Engineer: A loop threonine, flanked by a glutamate and a glycine, marks this site on the SecDF P1 head subdomain-containing protein from Stenotrophomonas.

The target sequence is: MRGYLLVVMMLTCAALAGCAETRQAVGLSAEPAGAPPLAQARILMREVDETGNPHSTPLKNRDGTPLLLKEPPLVTTADVALVALVMDATGKPMLQVQMTDAAAPRLLAATQARIGRRVAFSVGDRVLTVATIRGPFGASMQVAGLEDAGDAQRMYTEITGKAL

The starting nanobody is: QWQLVESGGGLVQAGGSLRLSCTASGRSLSTYNVGWYRQTAGNEREWVAYIFVSGRAFYADSVKGRFTISRDNAKNTVYLQMNSLKPEDTAVYYCAAFNAGPPIHSDSEIYDSWGQGTPVTVSS

Predicted starting complex, target first:
Amino acid sequence: MRGYLLVVMMLTCAALAGCAETRQAVGLSAEPAGAPPLAQARILMREVDETGNPHSTPLKNRDGTPLLLKEPPLVTTADVALVALVMDATGKPMLQVQMTDAAAPRLLAATQARIGRRVAFSVGDRVLTVATIRGPFGASMQVAGLEDAGDAQRMYTEITGKAL
Amino acid sequence: QWQLVESGGGLVQAGGSLRLSCTASGRSLSTYNVGWYRQTAGNEREWVAYIFVSGRAFYADSVKGRFTISRDNAKNTVYLQMNSLKPEDTAVYYCAAFNAGPPIHSDSEIYDSWGQGTPVTVSS
Repeated sequence: MRGYLLVVMMLTCAALAGCAETRQAVGLSAEPAGAPPLAQARILMREVDETGNPHSTPLKNRDGTPLLLKEPPLVTTADVALVALVMDATGKPMLQVQMTDAAAPRLLAATQARIGRRVAFSVGDRVLTVATIRGPFGASMQVAGLEDAGDAQRMYTEITGKAL
Repeated sequence: QWQLVESGGGLVQAGGSLRLSCTASGRSLSTYNVGWYRQTAGNEREWVAYIFVSGRAFYADSVKGRFTISRDNAKNTVYLQMNSLKPEDTAVYYCAAFNAGPPIHSDSEIYDSWGQGTPVTVSS
């Protein structure tokens, strides 16, 4: 899995939401489709500890094996401006995560410094994906690890408090 | 190219013990994290135990307190000591090694290398 994703949003008039001919490109996330996370959503992205340092936080990976995560996180919920559901080219759901303007340059520098390292993206105690940083990113990311549309809707609702 | 070889399996009565070995040839295990897995016919492989290069060890809930994973870098071997064996522990046991990757020269040549496995049968 490649851990590098960049999405650029083109702002359109949000006041026209619900007009009869609103058209949105499939596979591109528009601003009206996203929502901010709830403050209590526990969104984290952390660097993986490959060696087993005693202070790293354990979680279960998706296959039940131990995953050790370095503190402090690279991303917390406070760094996230919007979350949306998108589909990849094969129709599998992903989270599109857009960072705040304040967090984006910090994340860009942190990911540049960590090319070749693995990161884990989690919500609560659930690890959604583990990926290698192949190139720097800061403004946004797309996160795999959702099983199907129903799982995606439940995760979106857990994060944002909104139904799709 | 390198290989992992599992050994030490066999037939044992419930309540008994076995020690499995995972020995590497071609490369040193000292820079690898090692996991033990098991598989019964028609099922997916199930994780059992994992040991990091640091020696920090983790276990599946079903084996905690009964199994101990350890490493002996001088012998290029990782062990799984299995005590208080139950019939549900019957499976083919495999080890796998995962490069812990030194930060400076990390490479991506970790291959998913599973040996032939070592069968364990626990009779009731």

How do they meet?

Analyst: The binder's CDR2 wraps that threonine, target Thr51, and its neighbours, while framework residues rest on the strands around target Pro66. All structures and binding effects here are computed, not measured. Numbering runs sequentially along each chain, without an antibody scheme. Each mutant is made from and compared with the baseline, the best design so far.

Engineer: Binder Asn33 hydrogen-bonds to the backbone of target Glu50, and binder Pro103 grazes target Arg117. What does N33H/P103D do?

Analyst: It ranks worse, and no reliable pose emerges. Losing the asparagine's hydrogen bond may matter, but the two replacements cannot be separated.

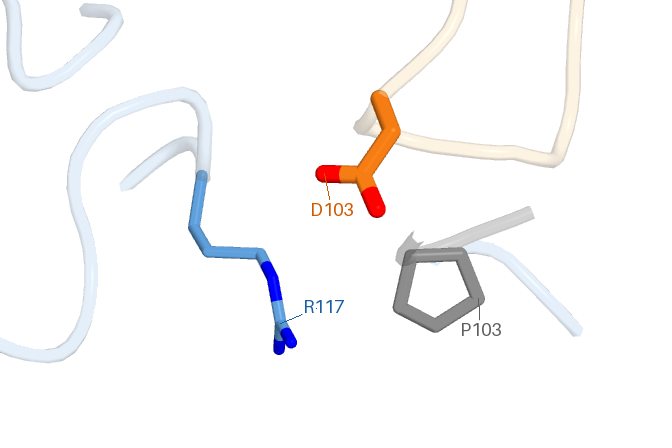
P103D near target Arg117, with the old side chain gray, the new one orange and the target's residues blue. In every panel, a dashed line is a polar contact in that particular model; the description keeps to bonds found in a majority of the models.

Engineer: Binder Phe52 lies against target Glu50, Thr51, Gly52 and Leu68. How about F52V?

Analyst: Predicted affinity decreases. The mutant's placement is uncertain, but valine is probably too short to bridge the loop and the leucine as the ring does.

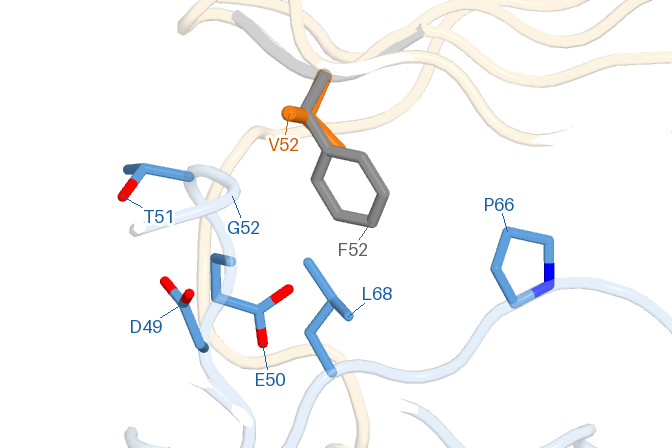
F52V among target Glu50, Thr51, Gly52 and Leu68.

Engineer: N33R/F58Y changes Asn33 again, along with binder Phe58, which covers target Pro58, Pro66 and Leu68. Where does it land?

Analyst: Behind in the prediction, with no dependable pose. Arginine may be too long for the backbone bond, or the added hydroxyl may suit that nonpolar patch poorly.

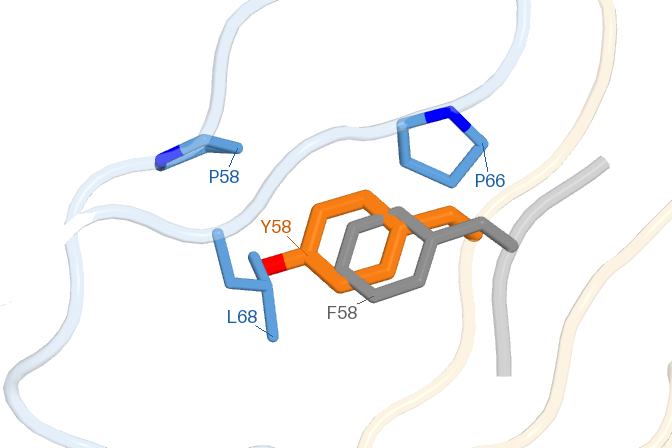
F58Y beside target Pro58, Pro66 and Leu68.

Engineer: And F52V/A100S, which removes the Phe52 ring and alters binder Ala100, lightly touching target Glu50 and Thr51?

Analyst: That ranks worse. Its contacts are unresolved, and the serine apparently does not make up for the missing ring.

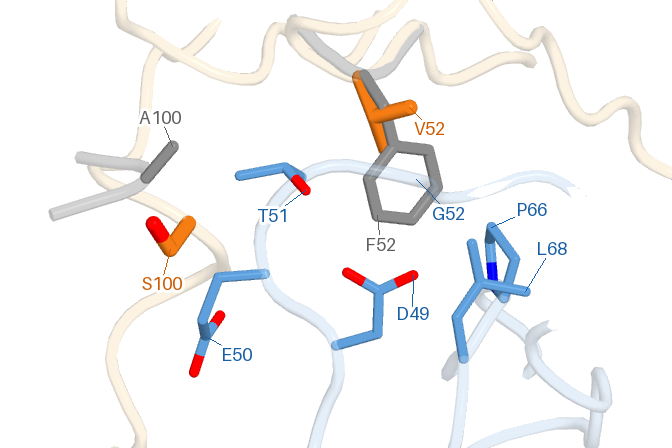
F52V/A100S near target Glu50, Thr51 and Leu68.

Engineer: What about F52Y/P103A, keeping a ring against the target loop and replacing the proline near target Arg117?

Analyst: It is predicted to diminish binding, and the pose is uncertain. There may be no room for tyrosine's hydroxyl, or CDR3 may loosen without proline.

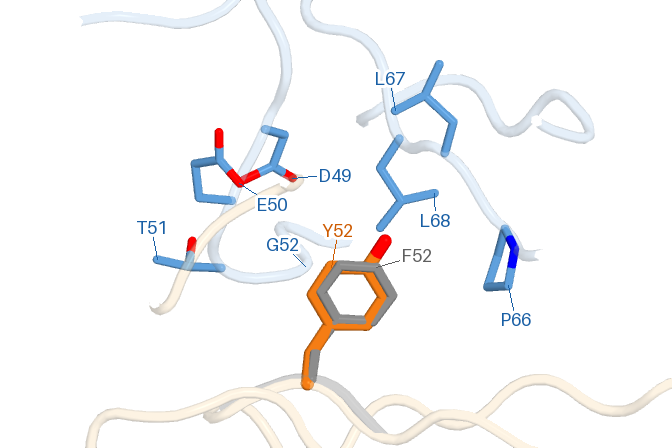
F52Y among target Glu50, Thr51, Pro66 and Leu68.

Engineer: Binder Ile104 and Ser106, in CDR3, make no consistent target contact. How does I104V/S106G fare?

Analyst: It ranks better and becomes the baseline. Val104 still has no stable contact, and Gly106 only brushes target Thr132 and Arg134. Those contacts explain little, though the pair may let CDR3 settle more comfortably.

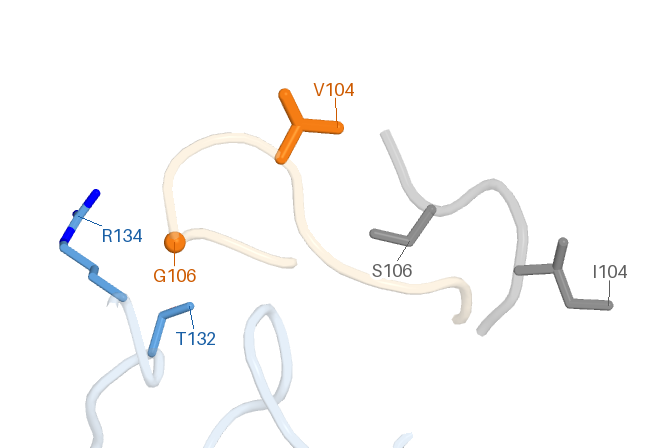
I104V/S106G near target Thr132 and Arg134.

Engineer: Binder Asn33 bonds to the backbone of target Glu50, and binder Ser54 to that of target Thr51 and Gly52. What happens with N33D/S54D?

Analyst: Predicted affinity decreases sharply, leaving no trustworthy pose. Aspartate side chains normally cannot donate hydrogen bonds to backbone carbonyls, and target Glu50 may repel them.

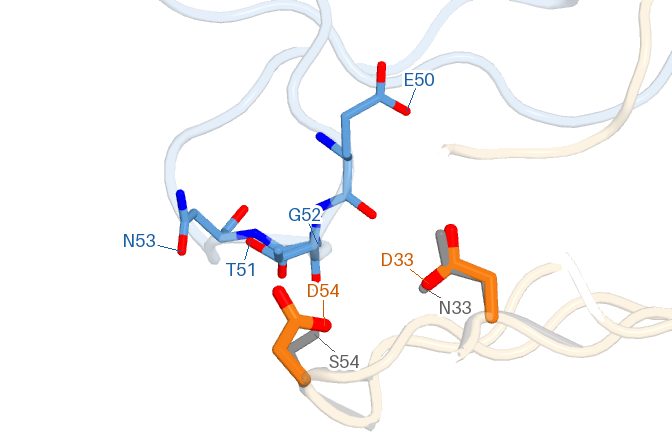
N33D/S54D along target Glu50, Thr51, Gly52 and Asn53.

Engineer: Binder Tyr50 rests on target Pro66, which binder Phe52 now touches alongside the loop and target Leu68. What of Y50L/F52I?

Analyst: It comes out far behind in the prediction and cannot be placed reliably. Both new residues are hydrophobic, so ring shape and reach probably matter at one or both positions.

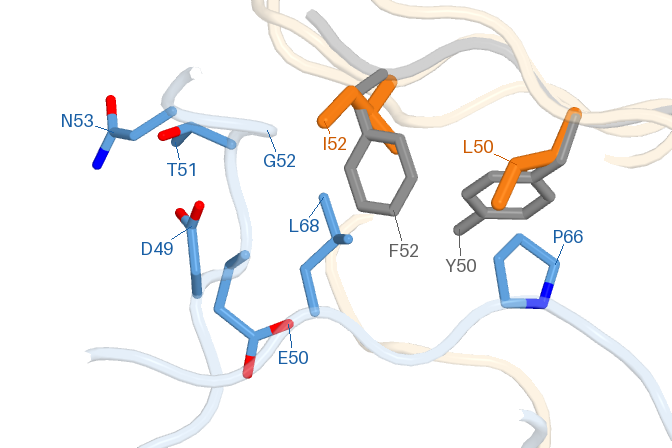
Y50L/F52I near target Thr51, Pro66 and Leu68.

Engineer: Neither Gly101 nor Val104 of the binder holds a target contact. What does G101Y/V104Y give?

Analyst: Predicted affinity increases greatly, and this is the new baseline. Tyr101 lies on target Thr51, and Tyr104 on target Gly116, Thr132 and Arg134. Binder His105 also gains contact with target Glu50 and Arg118, plus a backbone-to-backbone hydrogen bond with target Gly116. Together the replacements seem to seat CDR3 on a second patch.

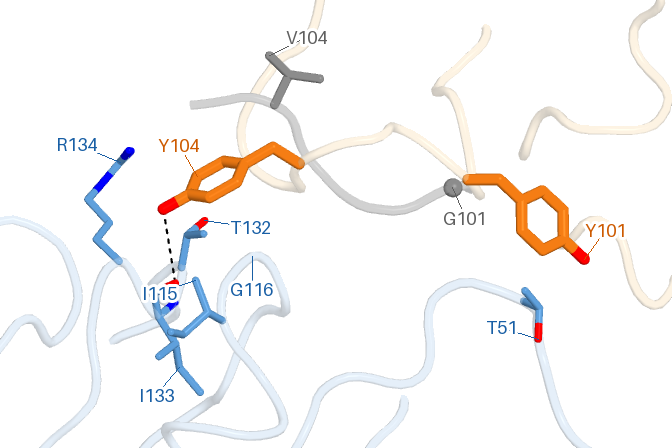
G101Y/V104Y with target Thr51, Gly116, Thr132 and Arg134.

Engineer: Y101H/H105V replaces the tyrosine on target Thr51 and the histidine between target Glu50 and Arg118, whose backbone bonds to target Gly116 and Thr132. How does it rank?

Analyst: Far worse. His101 keeps no stable contact, and Val105 merely skims the histidine's former partners. CDR3 probably loses its seating, though either replacement could be responsible.

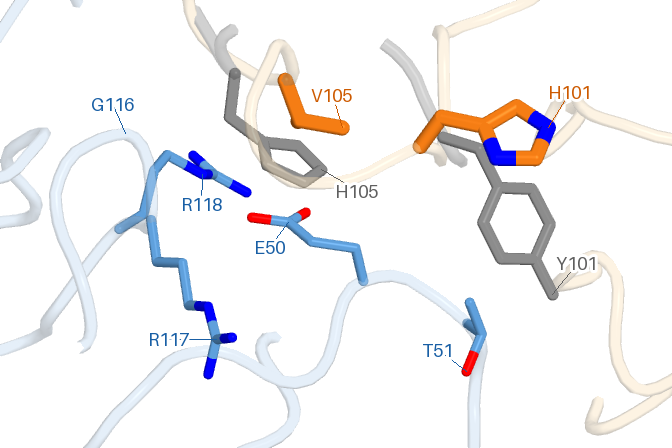
Y101H/H105V near target Glu50, Thr51, Gly116 and Arg118.

Engineer: And S54D/Y101G, changing the serine bonded to target Thr51 and the tyrosine resting on it?

Analyst: It is predicted to diminish binding greatly. No clear pose remains, plausibly because two holds on the same loop are disturbed at once.

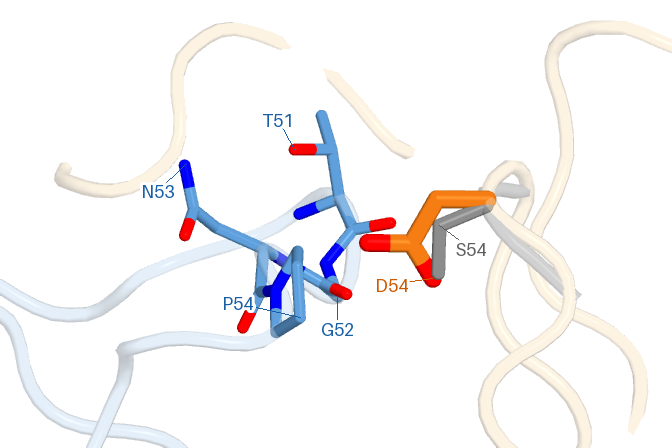
S54D beside target Thr51, Gly52, Asn53 and Pro54.

Engineer: Binder Phe98 has no regular partner on the target. What does F98K do?

Analyst: It is predicted to boost binding and joins the baseline. Lys98 sits near target Arg118, a like charge, so the contacts do not explain the gain.

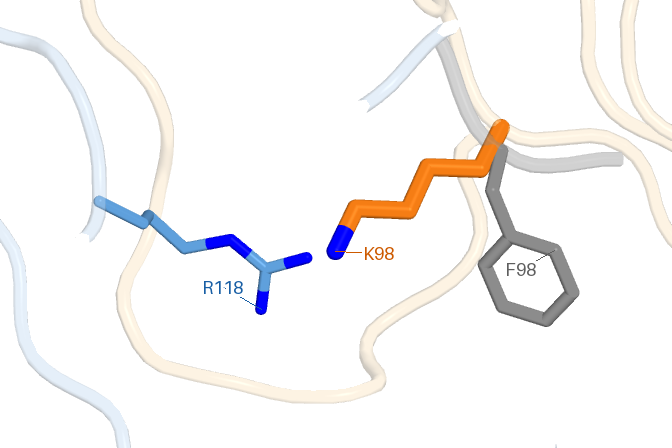
F98K near target Arg118.

Engineer: What about Y104D, removing the ring from target Gly116, Thr132 and Arg134?

Analyst: It ranks about the same, so the baseline keeps tyrosine. Asp104 forms a salt bridge with target Arg134, while binder His105 loses its backbone bonds to target Gly116 and Thr132. Gain and loss may cancel.

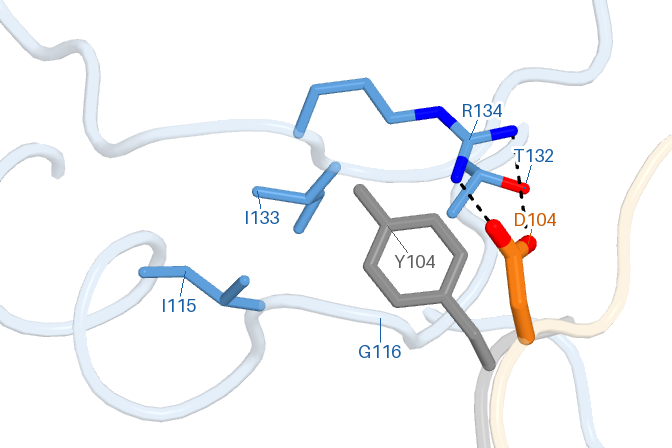
Y104D beside target Gly116, Thr132 and Arg134.

Engineer: Binder Ala100 just reaches target Glu50 and Thr51. How does A100M compare?

Analyst: Predicted affinity decreases steeply. Met100 presses on both residues, but binder Tyr101 leaves target Thr51, and binder His105 loses target Glu50 and its bond to target Gly116. The longer side chain seems to displace its neighbours.

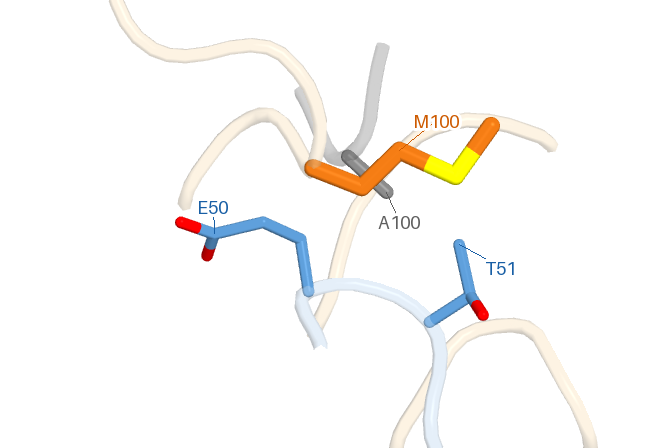
A100M next to target Glu50 and Thr51.

Engineer: And H105L alone, where the histidine lies against target Glu50 and Arg118 and bonds to target Gly116 and Thr132?

Analyst: It ranks far worse. Leu105 contacts target Glu50, Arg117 and Arg118 and keeps the Thr132 bond. However, target Gly116 loses both its backbone bond and its contact with binder Tyr104. Histidine's flat, polar ring probably suits these charged surroundings better than an aliphatic group.

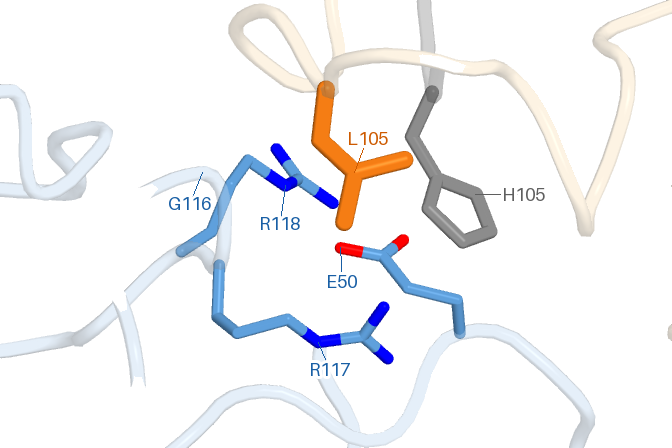
H105L among target Glu50, Gly116, Arg117 and Arg118.

Engineer: Binder Val53 touches target Thr51. Binder Arg56 lies along target Gly52, Pro54 and Leu68 and bonds to the backbone of target Asn53 and Ser56. What does V53E/R56Y do?

Analyst: It falls far behind in the prediction. Tyr56 keeps the packing but neither hydrogen bond, and Glu53 hardly reaches the threonine. The lost bonds are a likely cost, and the added negative charge may contribute.

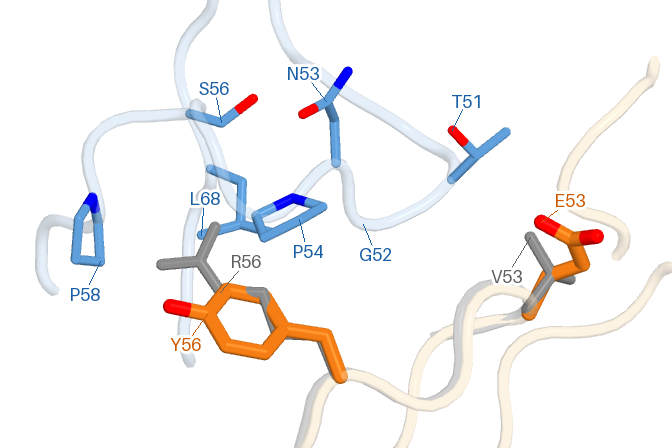
V53E/R56Y near target Thr51, Asn53, Pro54 and Ser56.

Engineer: How about V53T/R56S at those same two loop contacts?

Analyst: It ranks worse. Thr53 bonds to the backbone of target Thr51, and binder Ser56 touches and bonds to target Gly52. Binder Phe58, however, loses target Pro58. The new bonds apparently cannot replace arginine's reach.

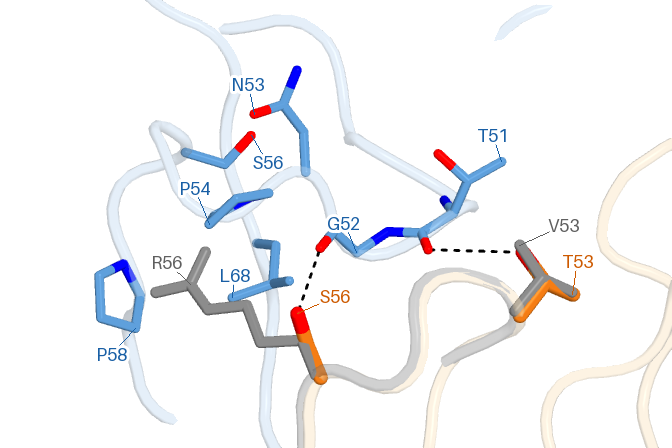
V53T/R56S near target Thr51, Gly52 and Pro58.

Engineer: V53F/S108E changes the valine on target Thr51 and binder Ser108, which lacks a stable contact. What is the result?

Analyst: Predicted affinity decreases. Phe53 stays on the threonine, binder Ala100 now packs there too, and Glu108 only grazes target Arg118. Binder Arg56 loses target Gly52, so the larger ring may shift CDR2, though its effect is not isolated.

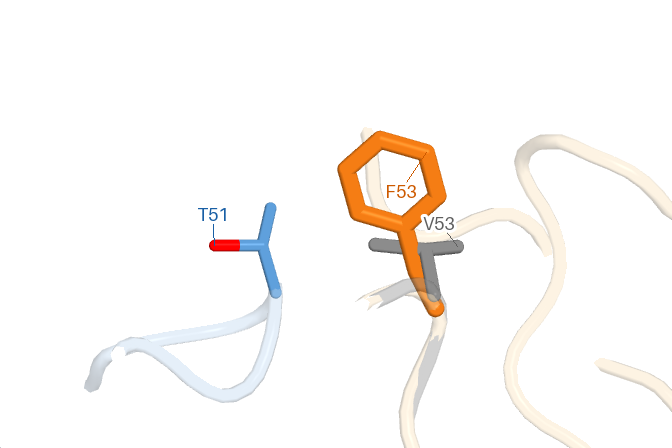
V53F beside target Thr51.

Engineer: Which design is best overall?

Analyst: The one carrying F98K/G101Y/I104Y/S106G. It ranks far better than the start, and its interface is predicted with confidence.

Its sequence is: QWQLVESGGGLVQAGGSLRLSCTASGRSLSTYNVGWYRQTAGNEREWVAYIFVSGRAFYADSVKGRFTISRDNAKNTVYLQMNSLKPEDTAVYYCAAKNAYPPYHGDSEIYDSWGQGTPVTVSS

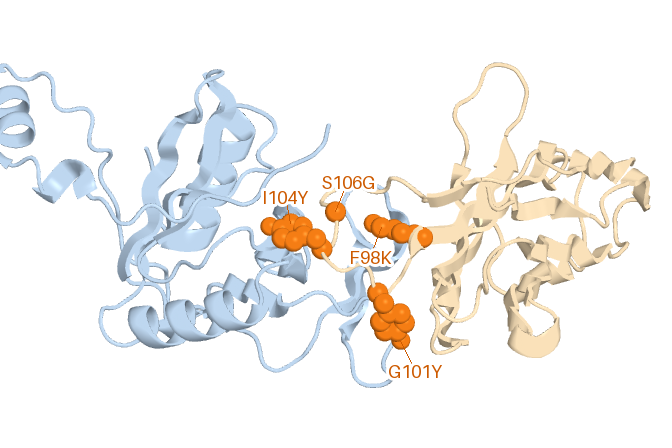
The final complex, with the target pale blue, the binder pale orange and side chains that differ from the start as orange spheres.

Engineer: So what does this target want from a binder?

Analyst: The predictions favor a close fit around the target's Thr51 loop, with hydrogen bonds to its backbone. On the binder, that means Phe52, a compact Val53 and the donors Asn33, Ser54 and Arg56, although among these only Phe52 is ever changed alone. The binder's aromatic Trp47, Tyr50 and Phe58 cover target Pro66, and binder Asp61 pairs with target Lys60.

In CDR3 they favor a small residue at 100, tyrosine at 101 and histidine at 105, with Asp107 bonding to target Thr132 and Arg134. Position 104 accepts either tyrosine packing or an aspartate salt bridge, and lysine is preferred to phenylalanine at 98 for no evident reason.

They disfavor trading the CDR2 rings for aliphatic side chains, putting aspartates against the loop backbone, and placing leucine at 105. Added bulk that wins a contact at its neighbours' expense, as methionine does at 100, is also predicted to diminish binding.